# Mutating a nanobody against an archaeal YhbY protein

Our target is a YhbY family RNA-binding protein from an Archaeoglobi archaeon, possibly just one domain of it: MLRLCNTMNAIHSKPHVQIGKAGLSEGVIEEIKRQLEDRKVIKIRFMKSIAKKREVVDDLVREIAIRTGCEVEDIRGRTAVIRKVKKEV

Our starting nanobody is: QVQLVESGGGLVQPRGSLRLSCAASGFTFSNYLMSWYRQAPGKEREMVSTITSLGGWKNYSDSVKGRFTISRDNAKNTVYLHMNSLKPEDTAVYYCNAPQNSGIPWGQGTQVTVSS

In silico complex, binder last:
């Protein structure tokens, strides 16, 4: 129940990270990781300049999930809500 | 020992169906997103589909979207690839892996051959 509440709050919040034409640079990935540590659930917005088609959004989200270890909770338009996942011991 | 064992491949006619399985052992399977890959002769291995650790999100390459479905059963440490409307272009060795964990070795894969 708390997970669903946190996800709904993130869906309606301002984006915590915005990704533009510089793409998924090391700096962007590190920012996403830090935001996940701080907030557990965050909203990412993909600027139109990098994500003109839905397929591009899906590919970017997949790469983020792989590089940050997050779970993907929601994708709407050019936004994604992601959640921190426990690391392997 | 960490191990991934793919199975379910075979020879099928065009427009046929197959269900691939990938059994994982030696690591906490439910912590990881899982991906299916395939490698055709003379080509590099390519990602086909991905599923998050809890199954909440699934992604497909353009070449298989609408025809393939990825799923997982965390209680059985198994990820699946349901393949429908198979085409000769789908002929490849299929592998699973957990791309978030570089310590997981590739399995032997399972051969899928689509003939006329």
């Amino acid at each position: 129940m708390l997970r669903l509440c946190n996800t709904m709050n993130a869906i309606h919040s301002k984006p915590h990270v915005q990704i533009g034409k510089a793409g998924l640079s090391e700096g962007v990935i590190e920012e996403i990781k830090r935001q996940l540590e701080d907030r557990k659930v965050i909203k990412i917005r993909f600027m139109k300049s990098i994500a003109k088609k839905r397929e591009v959004v899906d590919d970017l989200v997949r790469e983020i999930a792989i590089r940050t270890g997050c779970e993907v909770e929601d994708i709407r338009g050019r936004t994604a809500v992601i959640r921190k996942v426990k690391k392997e011991v | 020992q960490v191990q991934l064992v793919e199975s379910g491949g075979g020879l099928v006619q065009p427009r046929g169906s197959l269900r691939l399985s990938c059994a994982a052992s030696g690591f906490t399977f439910s912590n990881y997103l899982m991906s299916w890959y395939r490698q055709a002769p003379g080509k590099e291995r390519e990602m086909v589909s991905t599923i998050t650790s809890l199954g909440g999100w699934k992604n497909y390459s353009d070449s298989v979207k609408g025809r393939f479905t990825i799923s997982r059963d965390n209680a059985k440490n198994t990820v699946y690839l349901h393949m429908n409307s198979l085409k000769p272009e789908d002929t490849a060795v299929y592998y699973c892996n957990a791309p978030q964990n570089s310590g997981i070795p590739w399995g032997q894969g399972t051969q899928v051959t689509v003939s006329s």

The site combines a helix bearing Val61, Arg62, Ala65 and Ile66, a strand running from Glu71 to Ile75, and a nearby loop from Val85 to Val89. The nanobody's CDR2 loop meets both strand and helix, while CDR1 and CDR3 reach target Ile66.

All structures and binding effects here are computed, and none is measured. Numbering is sequential along each chain, rather than by an antibody scheme. Each step mutates the best design so far, which we call the parent.

## 1. N31D and W57Y

We begin with N31D in CDR1 and W57Y in CDR2, and the variant ranks far worse. In the parent, binder Asn31 only grazes target Glu88, whereas Trp57 lies against target Val61, Arg62, Val72 and Ile75. The variant has no reliable placement. A smaller ring may underfill this largely hydrophobic patch, or aspartate may repel Glu88.

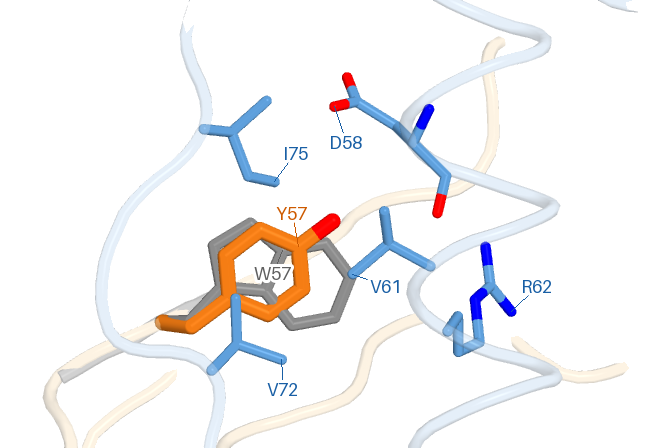
W57Y on the parent's pose near target Val61, Arg62, Val72 and Ile75, with the old side chain gray, the new orange and target residues blue. Here and below, any dashes link polar atoms that lie close in one sampled model; the text counts only contacts that most of the models share.

## 2. L54Q and G55K

Together, the CDR2 mutations L54Q and G55K are predicted to diminish binding sharply. Binder Leu54 rests on target Glu71 and hydrogen-bonds to it through the backbone, while Gly55 brushes it. With no dependable pose afterward, we can only suspect that this turn needs leucine's hydrophobicity or glycine's flexibility.

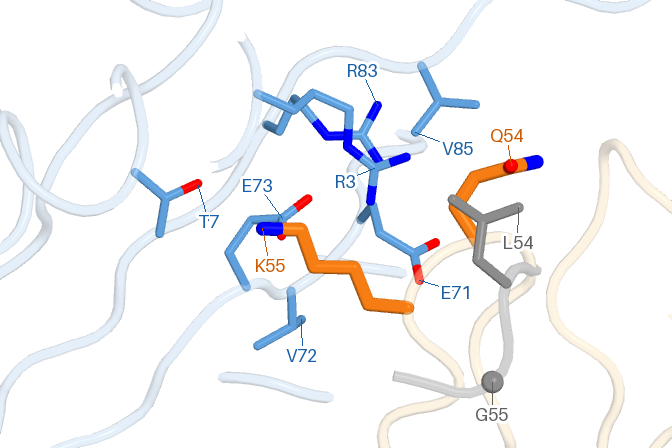
L54Q and G55K on the parent's pose, near target Glu71, Val72 and Val85.

## 3. G56R

Next comes G56R in CDR2, which ranks better and becomes the parent. Glycine scarcely reached target Glu71 and Val72. Arginine lies against target Arg3 and Glu71, and its backbone hydrogen-bonds to Glu71. These gains apparently outweigh the nearby positive charges of target Arg3 and Arg83.

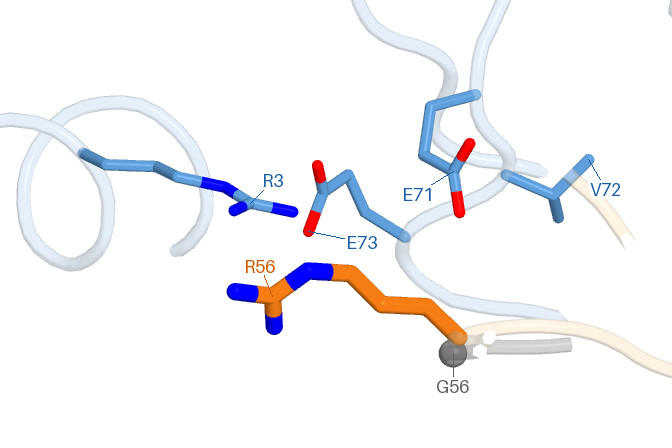
G56R beside target Arg3, Glu71, Val72 and Glu73.

## 4. W57I

With W57I alone, the design ranks far worse. Binder Trp57 spans target Asp58, Val61, Arg62, Val72 and Ile75, and isoleucine leaves the complex poorly defined. Hydrophobicity seems insufficient here, probably because a short branched chain cannot bridge helix and strand as the broad indole ring does.

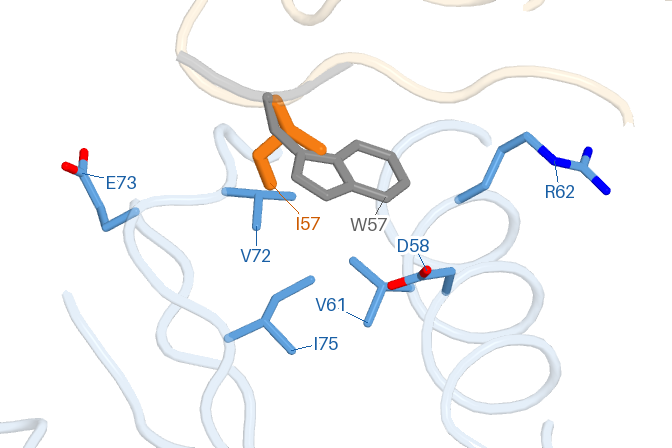
W57I on the parent's pose, facing target Val61, Arg62, Val72 and Ile75.

## 5. L54K and W57M

Pairing L54K with W57M in CDR2 is predicted to diminish binding greatly. Binder Leu54's packing against target Glu71 and Trp57's broad contact are both disturbed, and no convincing pose emerges. Lysine might suit an acidic neighbor and methionine a greasy patch, yet the combination fares badly, with neither mutation isolated.

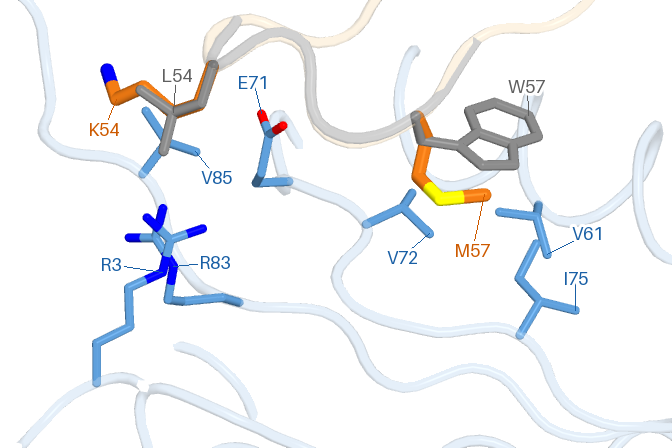
L54K and W57M on the parent's pose, with target Val61, Glu71, Val72 and Ile75.

## 6. T28V and W57R

When T28V in CDR1 joins W57R, the design ranks worse. The nanobody adopts a different pose. Binder Arg57 abandons tryptophan's patch for salt bridges with target Glu71 and Glu73, close to the like-charged Arg83. Binder position 28, previously skimming target Val89, now contacts Asp58 and Arg62. The new charge pairs apparently do not repay the lost arrangement.

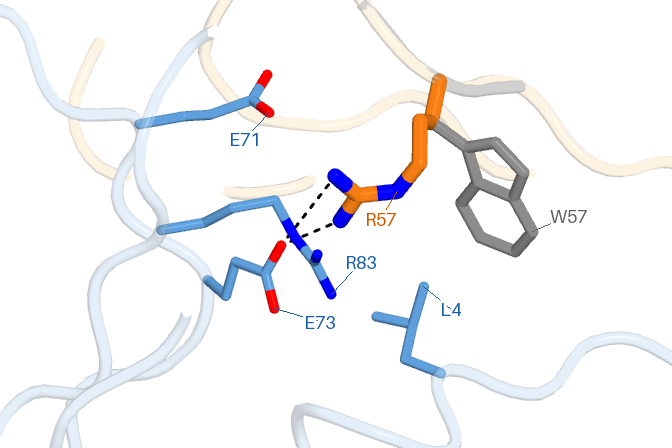
W57R near target Glu71, Glu73 and Arg83, with the parent laid onto the new pose.

## 7. Y32F and R56F

Now take Y32F in CDR1 with R56F in CDR2: the pair ranks far worse. Binder Tyr32 has no lasting target contact, whereas Arg56 engages target Arg3 and Glu71. The variant's placement is uncertain. Phenylalanine may suit those charged surroundings poorly, though Tyr32's hydroxyl could also matter within the nanobody.

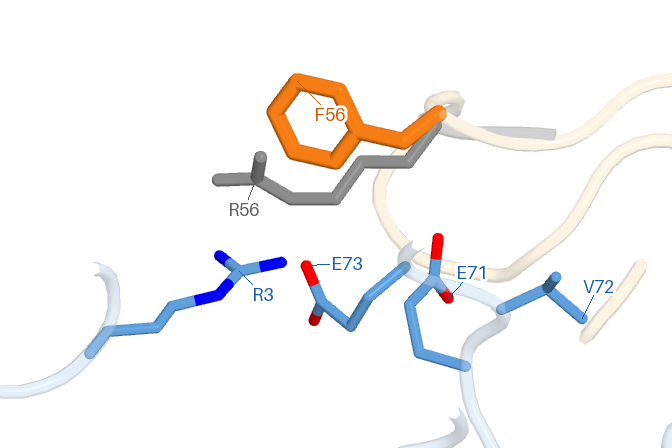
R56F on the parent's pose, beside target Arg3, Glu71 and Glu73.

## 8. T28E and S53I

A large drop in binding is predicted for T28E in CDR1 with S53I in CDR2. Binder Thr28 hardly meets target Val89, but Ser53 hydrogen-bonds to target Glu71 through both backbone and side chain. Isoleucine has no hydroxyl and adds bulk, which could explain why no trustworthy pose remains.

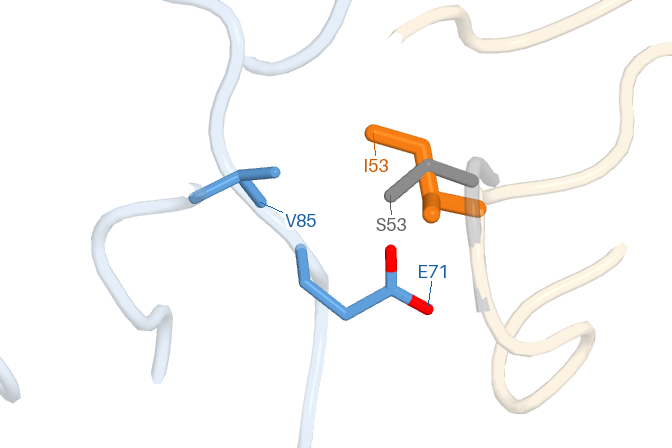
S53I on the parent's pose, near target Glu71 and Val85.

## 9. S53I and N59K

Combined with N59K, also in CDR2, S53I again ranks far worse. The complex is unresolved once more. Besides losing serine's hydroxyl, we replace binder Asn59, which hydrogen-bonds to target Arg62, with a potentially repulsive positive charge. Suspicion falls on the shared S53I, although it is never tested alone.

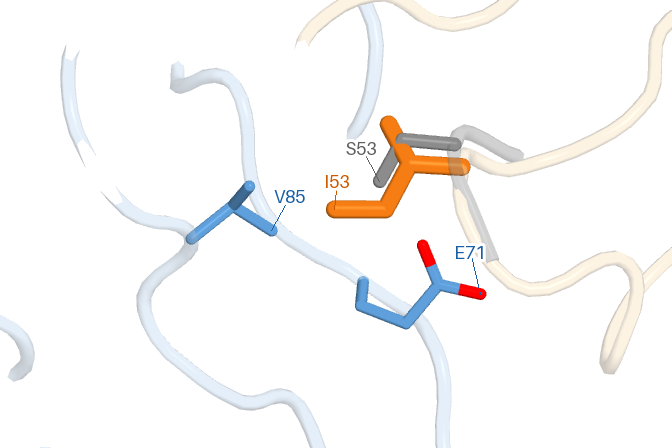
S53I from this pair on the parent's pose, with target Glu71 and Val85.

## 10. N101D and G103D

In CDR3, N101D and G103D are predicted to boost binding, and both carry forward. Neither position holds a steady target contact, before or after. Elsewhere, binder Ser30 gains a hydrogen bond to target Glu88, Gln100 loses its bond to target Ala65's backbone, and binder Asp62 nears the like-charged target Glu55. These contacts do not clearly explain the gain.

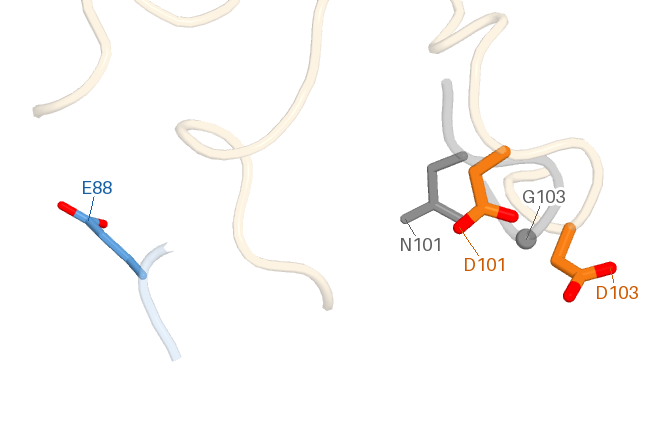
N101D and G103D, shown with target Glu88.

## 11. T50D and S102P

Adding T50D in CDR2 and S102P in CDR3 gives a design that ranks better, our new parent. Binder Thr50 simply lay against target Arg62; aspartate keeps that contact and adds a salt bridge. Framework Tyr37 now hydrogen-bonds to Arg62, while binder Asn59's bond to it and Ser30's to target Glu88 disappear. Position 102 still makes no steady contact. Charge pairing is the likelier explanation, but proline may help by stiffening the loop.

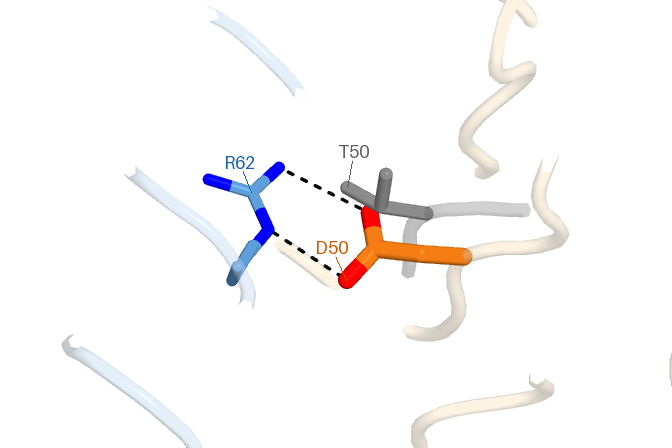
T50D beside target Arg62.

## 12. T52S

The CDR2 mutation T52S ranks worse. Serine keeps threonine's hydrogen bond to target Glu71, and binder Ser53 and Gln100 even regain hydrogen bonds. However, binder Leu33 loses contact with target Ile66, Leu54 with Val85, and Asn31 trades Glu88 for Val85. Threonine's methyl group may help seat the surrounding loops.

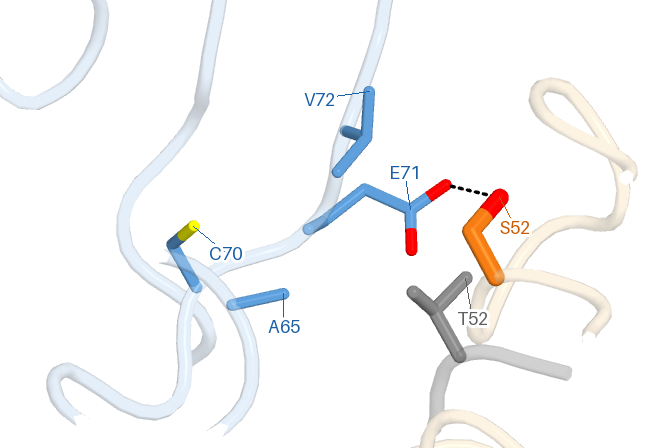
T52S among target Ala65, Cys70, Glu71 and Val72.

## 13. T52S and P99L

With P99L in CDR3 alongside T52S, the design ranks far worse. The same packing losses recur. In addition, binder Pro99's contact with target Ile66 gives way to leucine's glancing touch on Arg62. Since T52S alone costs less, P99L appears to add to the damage, perhaps because proline's compact ring both fits Ile66 and shapes CDR3.

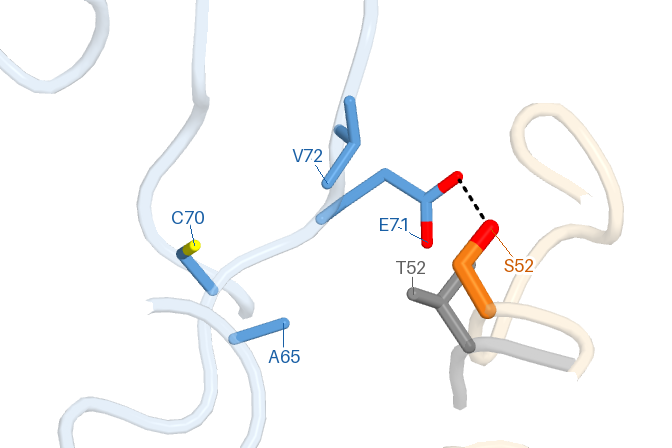
T52S from this pair, with target Ala65, Cys70, Glu71 and Val72.

## 14. W57I

Applied to the current parent, W57I is again predicted to diminish binding severely. Binder Trp57 still covers target Val61, Arg62, Val72 and Ile75, and with isoleucine no credible pose is found. The mutations accumulated since step 4 evidently cannot compensate.

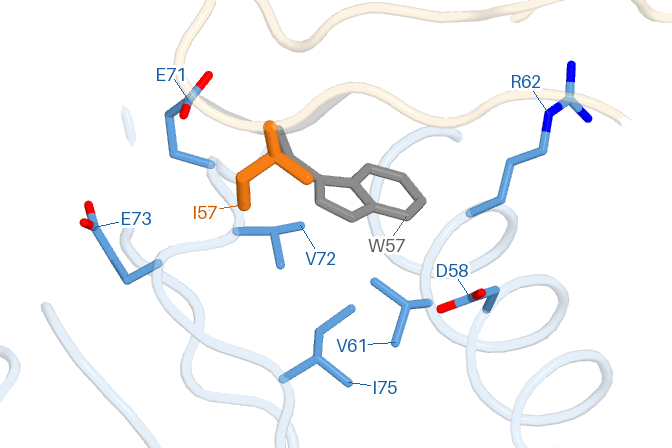
W57I on the current parent's pose, facing target Val61, Arg62, Val72 and Ile75.

## 15. N31T and K58T

N31T in CDR1 with K58T in CDR2 ranks worse. By now binder Asn31 nestles against target Lys87 and Glu88, hydrogen-bonding with both, whereas threonine only skims Lys86 and Lys87. Binder Ser53 also loses its backbone bond to target Glu71, and Leu54 leaves Val85. Binder position 58 has no steady contact either way, so losing asparagine's amide is the more plausible cause.

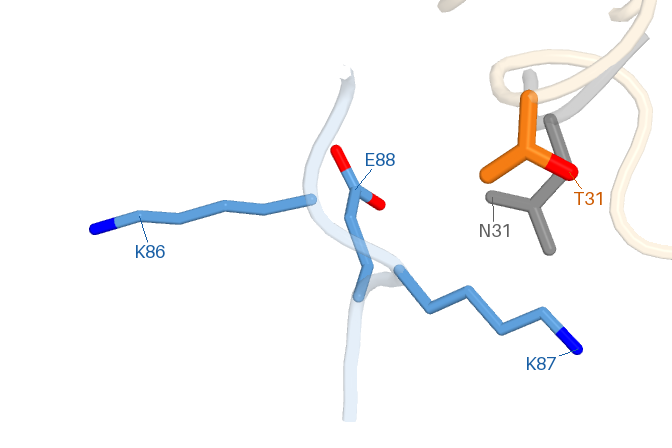
N31T beside target Lys86, Lys87 and Glu88.

## 16. T28K and T52Y

For T28K in CDR1 and T52Y in CDR2, the prediction is diminished binding. Binder position 28 stays marginal, near target Glu88. Tyr52 exchanges threonine's bond to target Glu71 for one to Arg62's backbone, and leans on Val72. The pose shifts, and despite some new contacts, binder Asn31 loses its packing against target Lys87 and Glu88. Tyrosine's bulk probably drives the movement.

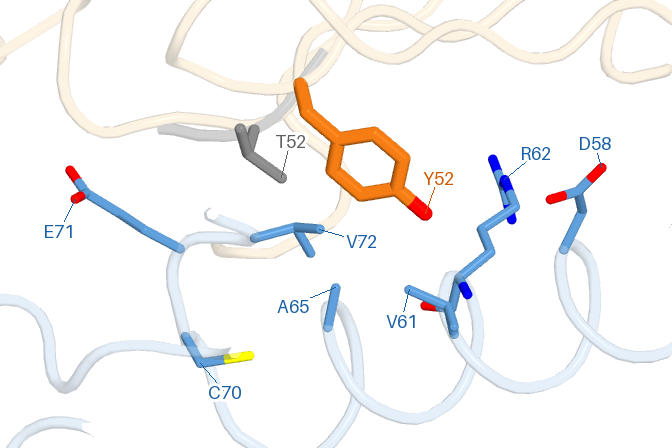
T52Y among target Val61, Arg62, Glu71 and Val72.

## What this target wants

The best design comes from step 11 and carries T50D, G56R, N101D, S102P and G103D. It ranks far better than the start, with a confidently predicted interface: QVQLVESGGGLVQPRGSLRLSCAASGFTFSNYLMSWYRQAPGKEREMVSDITSLGRWKNYSDSVKGRFTISRDNAKNTVYLHMNSLKPEDTAVYYCNAPQDPDIPWGQGTQVTVSS

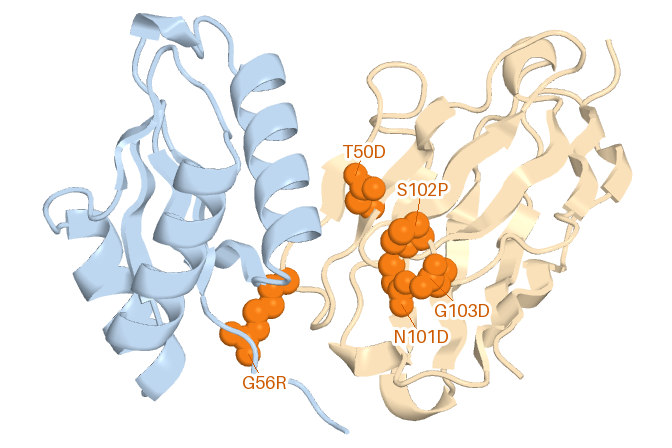
The final complex, with target pale blue, binder pale orange and side chains that differ from the start as orange spheres.

The predictions favor an interface centered on CDR2. Binder position 57 wants tryptophan's broad ring across target Val61, Arg62, Val72 and Ile75. Around target Glu71, they favor threonine at 52, serine at 53, leucine at 54 and arginine at 56, which in this design also forms a salt bridge with target Glu73. Target Arg62 appears well served by binder Asp50 and Tyr37.

On the flanks, the predictions favor binder Pro99 against target Ile66, joined by Leu33 and Gln100, and Asn31's amide at the Lys87–Glu88 loop. The CDR3 aspartates and Pro102 accompany gains without direct contacts, so their individual roles remain uncertain.

Above all, the predictions argue against replacing Trp57. They also discourage trimming Thr52 and, on the evidence of paired mutations, placing bulky side chains at 52 or 53 or phenylalanine at 56.